Substitutions in an antibody Fv modelled against a lipocalin-like protein

The starting design was an antibody Fv that sat with both variable domains over a short loop and its flanking strands in a lipocalin-like domain-containing protein from Alphaproteobacteria. All structures and binding outcomes here were computed predictions, and none was measured experimentally.

Target: MTRRASGLAKAFQGRWRIVEMDLWDNDYLDLLEPAYITFAGEHDGRFVFGAVQGSLDVRYGSRDGSACAEFSWEGLNDADPACGRGWVMLGTAGRLVGHIFIHNSDDSGFVAEPD

Starting design: VH: QVQLQESGAELVRPGASVKLSCKASGYTTTRYVMNWVKQRPGQGLEWIGNIFYSSGKINYNQKFKDKATLTVDKSSNTAYIQLSSPTSEDSAVYYCTRDDDLTTYWGQGTTLTVSA VL: DIQLTQSPALMSASPGEKVTMTCSASSSVTLMYWYQQKPRSSPKPWIYLASFLQSGVPARFSGSGSGTSYSLTISSMEAEDAATYYCQQIGGLLKTFGGGTKLELK

Predicted structure:
Amino acid sequence: MTRRASGLAKAFQGRWRIVEMDLWDNDYLDLLEPAYITFAGEHDGRFVFGAVQGSLDVRYGSRDGSACAEFSWEGLNDADPACGRGWVMLGTAGRLVGHIFIHNSDDSGFVAEPD
Amino acid sequence: QVQLQESGAELVRPGASVKLSCKASGYTTTRYVMNWVKQRPGQGLEWIGNIFYSSGKINYNQKFKDKATLTVDKSSNTAYIQLSSPTSEDSAVYYCTRDDDLTTYWGQGTTLTVSA
Amino acid sequence: DIQLTQSPALMSASPGEKVTMTCSASSSVTLMYWYQQKPRSSPKPWIYLASFLQSGVPARFSGSGSGTSYSLTISSMEAEDAATYYCQQIGGLLKTFGGGTKLELK
């Protein structure tokens, strides 16, 4: 059986500019490049903020009646291997509102806008 | 929990600029978005534009770009819409709406009447 | 710019009837919402992301659609459902409302 992107996945598809995080100042977000999170296909995605970057493994669904994308990620924090998890929901202003966790380390809320 | 208090009804002459206000109560984060929506008597809803509180970014419906000016006074937590050169076509109820993360709050509306 | 066309502009239904109203977009949209408005009241969020009911919305309401074609359905009309319903889309941080469907109790 071939998996296909859900109707919910379509709402999250594309590139989203990360414009604010709770734990880090905006000066840090764009350290290496303009911060972003991208969702693609059935399960794929990527993000960059500050010196942190990762590839996503995404699952789409609902939580408490709200459309949600939940994910794990693996990548780098600067030069060091890093991994974690996170989630995003679609806000009423057309923004992503979410949270990202670095395994056994910091976590932060974030807001992203369509890019 | 968040409540929006809009300014009272206004009666203005054609051409006399008018500024309507929307004050939020209930302190929230600085990342909320304030929208303005127009509704003429017996007519539908028209989105005028929004202003992002923290960044000051503004997006306008092109129809209202030359009519409306959106601002925020951070010291008073108050959003404003200024209507330039009002005509009878501007007579309407004006709603402010606030988008927090997952929730939209609506003001009670301000009735603007532009005299003939 | 995306135009939203709601049909019909006006309709009526007797208690117990199934009601369906539509919202058509001039080009494909992904973020579709519905509002209910009663006289002398501000609009209330009703359905978000085309098919999810806001808290407190009766289960007889449903939403469906994708791309350019969306609908709101009431499985069995009740008197309190008489109102005007607006669809709304969000694209690029801009919002657009449809013209509304006024639903009256017959």

H: and L: mark heavy- and light-chain residues, numbered sequentially along each chain, and unprefixed residues belong to the target. Initially, H:D99, H:D100, H:D101 and H:T104 of CDR-H3 hydrogen-bonded to the loop residue T92, as did L:K95. H:R31 formed a salt bridge with D22, and H:K57 with E113. In the light chain, L:L31 and L:L49 rested on L90, L:F52 on L8, and L:L93 on E113 and P114. Each mutant was made from and compared with the baseline, the best design up to that point.

The first mutant, H:F52->M with H:T103->K and L:G91->R, gave a predicted gain. In CDR-H3, the backbone of H:K103 hydrogen-bonded to T92, which the threonine had only grazed, suggesting a better-seated loop. H:M52 in CDR-H2 stayed peripheral near E113, and position L:91 in CDR-L3 had no stable contact before or after. All three substitutions entered the baseline.

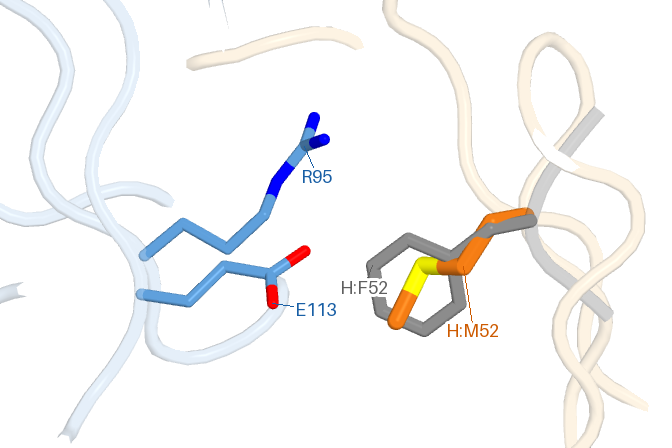
H:F52->M beside R95 and E113, with the old side chain gray, the new one orange and target residues blue. Here and below, any dashes link polar atoms that lie close in one sampled model; the discussion ignores those that don't recur across predictions.

Combining H:V33->L, H:D99->E and L:L93->D produced a large predicted loss. The complex could no longer be placed reliably. In the baseline, H:V33 and H:D99 fitted against A93, where longer side chains may have been crowded, and an aspartate at L:93 would have brought negative charge near E113.

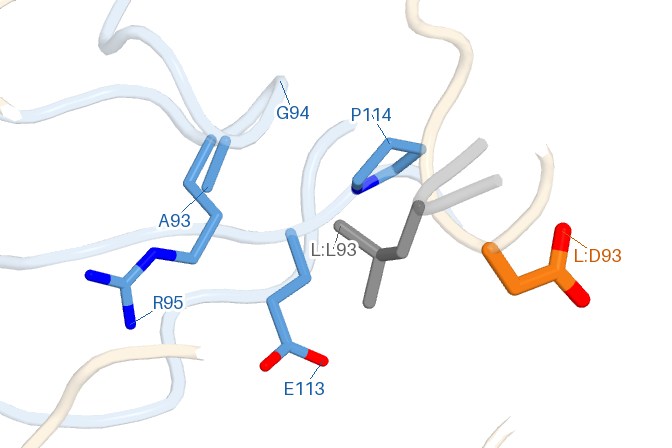
L:L93->D superposed on the baseline pose, with A93, G94, R95, E113 and P114.

H:D101->S, L:L31->I and L:Y48->F left predicted binding essentially unchanged. H:S101 kept the backbone-to-backbone bond with T92 and the contact with V97, and L:I31 still lay on L90. Framework residue L:F48 packed on G65 and S66 but, lacking the hydroxyl, lost the hydrogen bond to G65. The baseline was retained.

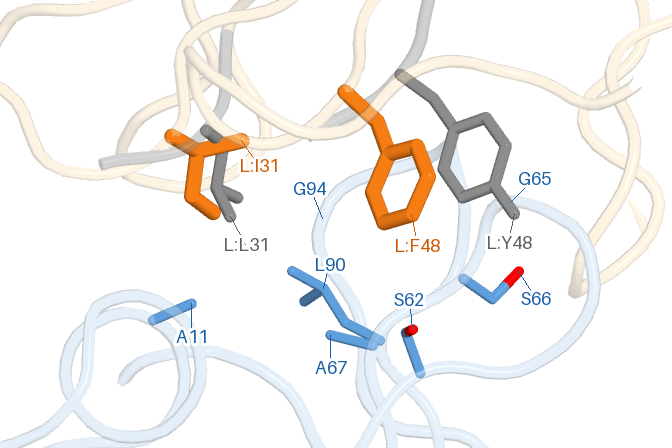
L:Y48->F and L:L31->I, with target residues including G65, S66 and L90.

A large predicted loss followed H:D100->N with L:F52->Y. No dependable binding mode emerged. H:D100 had only brushed T92 in the baseline, while L:F52 in CDR-L2 had packed on L8 and S62. These contacts did not explain why such conservative changes cost so much.

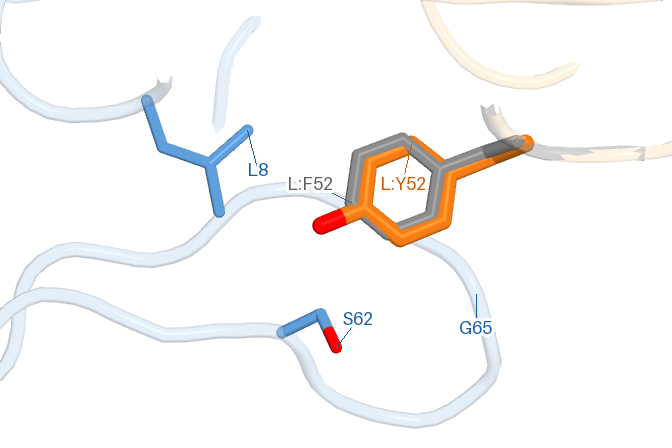
L:F52->Y superposed on the baseline pose, with L8, S62 and G65.

H:D100->R with L:F52->L also brought a large predicted loss. The pose was again uncertain. Reversing a charge could have disturbed CDR-H3, and leucine lacked the flat ring that had met L8 and S62, but the two effects could not be separated.

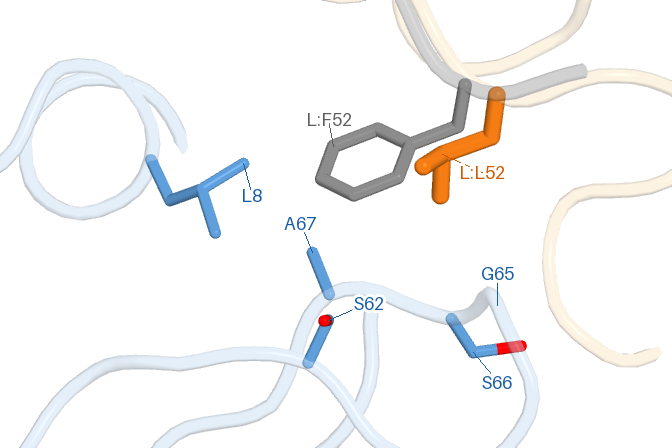
L:F52->L superposed on the baseline pose, with L8, S62 and G65 to A67.

For H:M52->L with H:D99->E, the result was a large predicted loss. The Fv found no well-defined placement. H:M52 had scarcely reached E113, whereas H:D99 had bonded to T92 and packed on A93, making the lengthened acid the likelier cause.

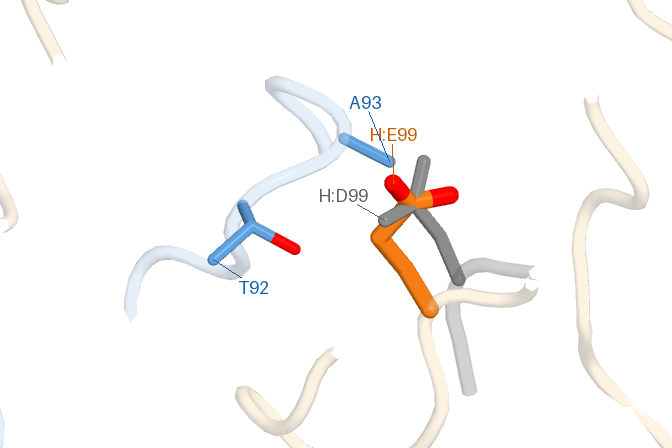
H:D99->E beside T92 and A93.

H:S55->D with L:L94->I yielded a predicted gain. Neither position, in CDR-H2 and CDR-L3 respectively, held a steady target contact before or after, so any effect was presumably indirect. L:L31 replaced L:T30 against A11, and L:F52 exchanged S62 for R4. Both substitutions were carried forward.

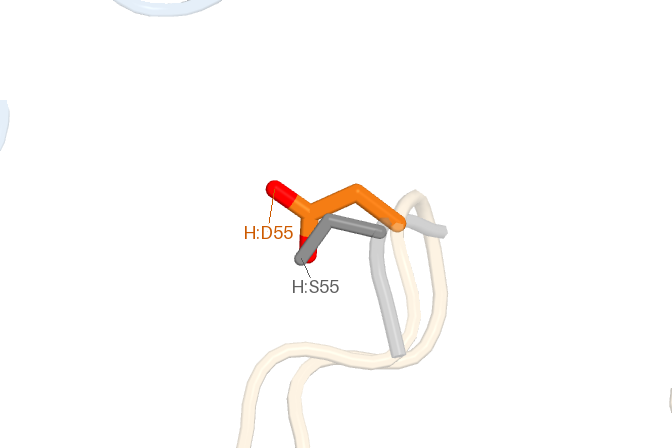
H:S55->D, with no target residue close enough to be drawn.

The next mutant paired H:K103->H with L:Y48->N and showed a predicted gain. H:H103 preserved the backbone bond to T92. The smaller L:N48 gave up the tyrosine's contacts with G65 and S66 and only skimmed T92, while L:Y33 now packed on T92 and L:T30 on K10 and A11. Removing the ring may have let the light chain settle differently. This became the baseline.

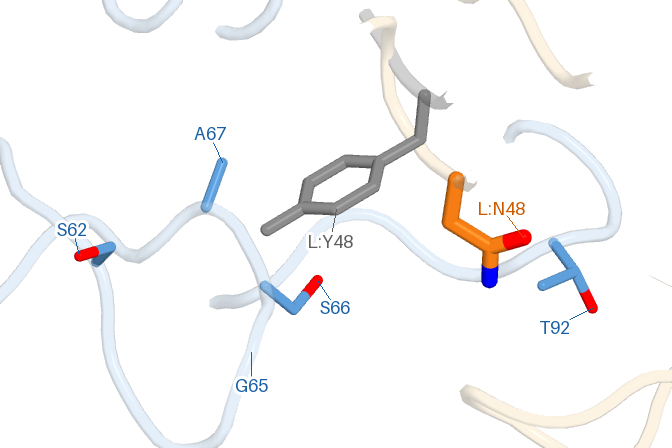
L:Y48->N with S62, G65 to A67 and T92.

L:F52->A with L:L93->F caused a large predicted loss. The ring at L:52 had covered L8, S62, G65 and S66, but alanine reached only G65. L:F93 kept the leucine's contacts with R95, E113 and P114, and H:D101 lost a backbone bond to T92. Reduced packing at L:52 was the more evident explanation.

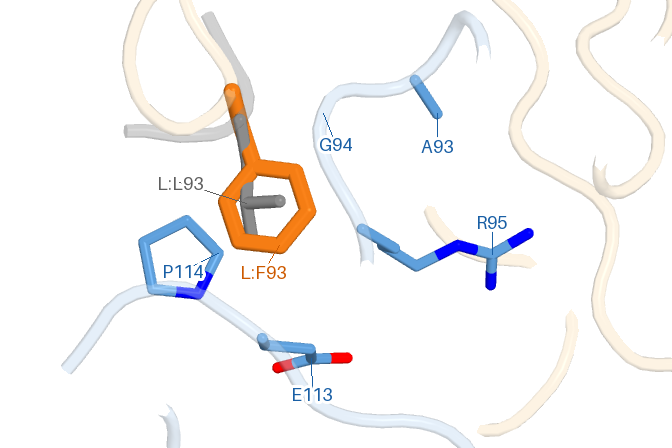
L:L93->F with A93 to R95, E113 and P114.

Introducing L:Y33->M and L:F52->N led to a predicted loss. L:M33 in CDR-L1 largely withdrew from T92, and L:N52 retained only G65. A new bond from L:N48 to the G65 backbone apparently did not make up for the two missing aromatic surfaces.

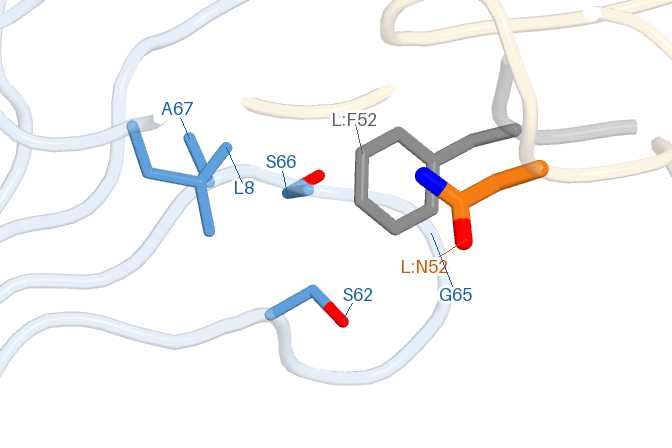
L:F52->N with L8, S62 and G65 to A67.

The CDR-H3 mutant H:D101->E, H:L102->T and H:H103->T registered a predicted loss. H:E101 kept its backbone pairing with T92 but lost a further bond to it, and H:T103 no longer bonded there. H:T102 still met M89, though with less nonpolar surface than leucine. Together these suggested a looser grip on the target loop.

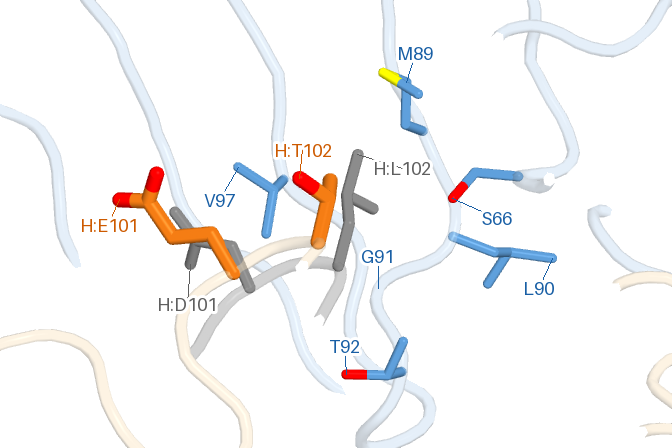
H:L102->T and H:D101->E, with target residues including M89, T92 and V97.

H:S54->T with L:F52->W incurred a large predicted loss. Position H:54 remained marginal near E20. Despite its size, L:W52 kept S62 and G65 but lost L8 and S66. L:Y33 left T92 and H:D101 lost a bond to it, so the bulkier ring may have displaced the Fv.

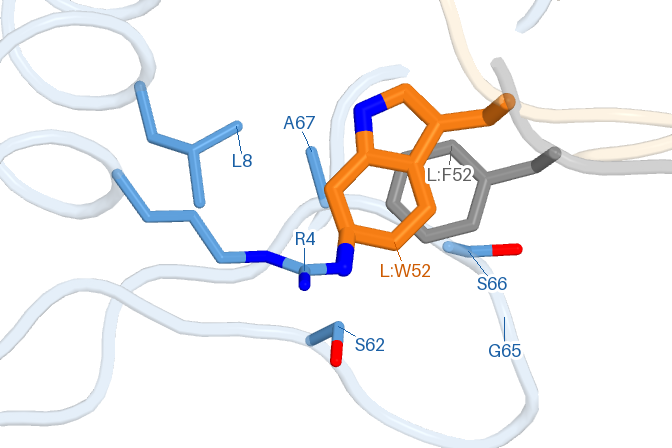
L:F52->W with R4, L8, S62 and G65 to A67.

With H:Y32->A, H:Y53->P and H:H103->K, there was a predicted gain. H:A32 in CDR-H1 grazed R95 as the tyrosine had, H:P53 came just within reach of it, and H:K103 kept the backbone bond to T92. H:S54 newly packed on V19 and hydrogen-bonded to E113, perhaps because the adjacent proline reshaped CDR-H2, and L:I90 reached T92. All three were adopted.

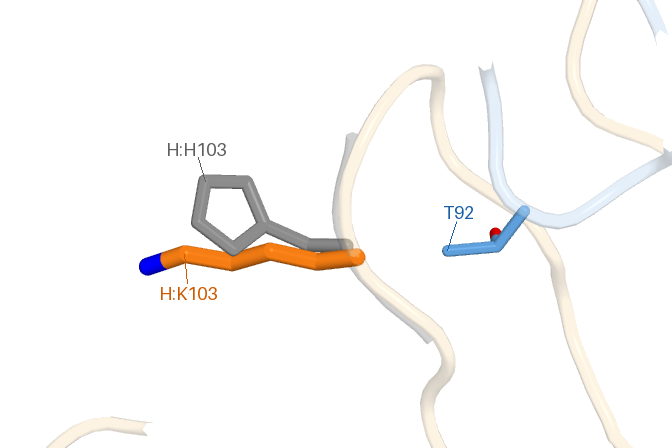
H:H103->K beside T92.

H:S54->D with L:L93->I resulted in a large predicted loss. H:D54 lost both V19 and E113, as expected when a hydroxyl donor facing a glutamate becomes a like charge. The beta-branched L:I93 left P114 and merely brushed A93, and H:D101 lost a bond to T92.

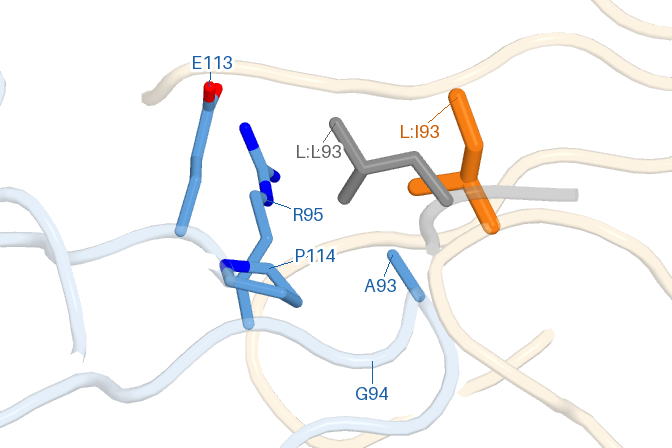
L:L93->I with A93 to R95, E113 and P114.

The mutant carrying H:D99->E, L:L31->F and L:G92->A returned a predicted loss. H:E99 still packed on T92 and A93, but it and H:K103 both lost their hydrogen bonds to T92. L:F31 added W16 to its L90 contact, and position L:92 stayed marginal near P114. The extra packing seemingly did not offset the missing bonds.

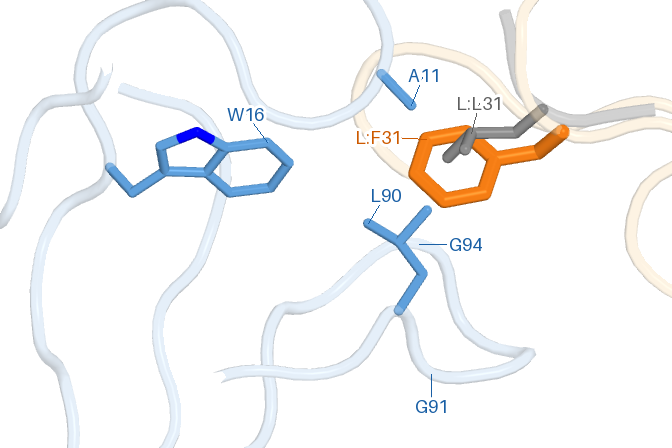
L:L31->F with A11, W16, L90, G91 and G94.

The best design overall carried H:Y32->A, H:F52->M, H:Y53->P, H:S55->D, H:T103->K, L:Y48->N, L:G91->R and L:L94->I. It showed a large predicted gain over the start, with a confidently modelled interface.

Final design: VH: QVQLQESGAELVRPGASVKLSCKASGYTTTRAVMNWVKQRPGQGLEWIGNIMPSDGKINYNQKFKDKATLTVDKSSNTAYIQLSSPTSEDSAVYYCTRDDDLKTYWGQGTTLTVSA VL: DIQLTQSPALMSASPGEKVTMTCSASSSVTLMYWYQQKPRSSPKPWINLASFLQSGVPARFSGSGSGTSYSLTISSMEAEDAATYYCQQIRGLIKTFGGGTKLELK

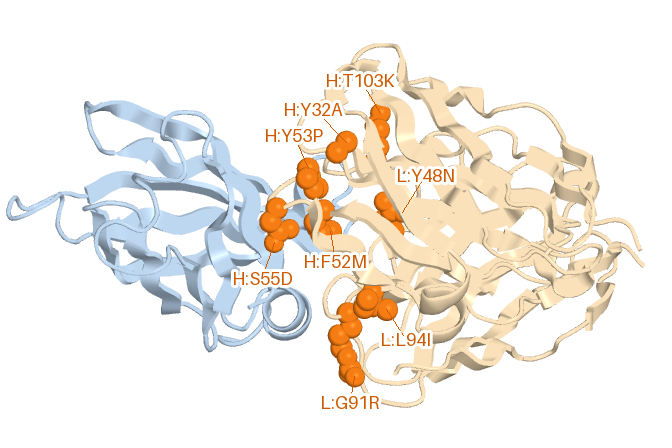
The final complex, with the target pale blue, the binder pale orange and side chains that differ from the start as orange spheres.

Because substitutions always came in groups, individual preferences remained inferences. The predictions favored a binder that surrounded T92 with hydrogen bonds, from a short acid at H:99, the backbones of H:101 and H:103, H:T104 and L:K95. Lysine or histidine served at H:103, and serine appeared tolerable at H:101. Around this center, they favored nonpolar packing by H:V33 and L:I90 on A93, H:L102 on M89, and L:L31 and L:L49 on L90, with the L:Y33 ring against T92. At the edges, the favored design had phenylalanine at L:52 across S62 and G65 to A67, leucine at L:93 on P114, arginine at H:31 for D22, and a small hydroxyl at H:54 for E113. The changes to avoid were lengthening H:D99, placing acids directly against E113, and replacing L:F52, L:L93 or H:D100, since every mutant containing one of them gave a predicted loss.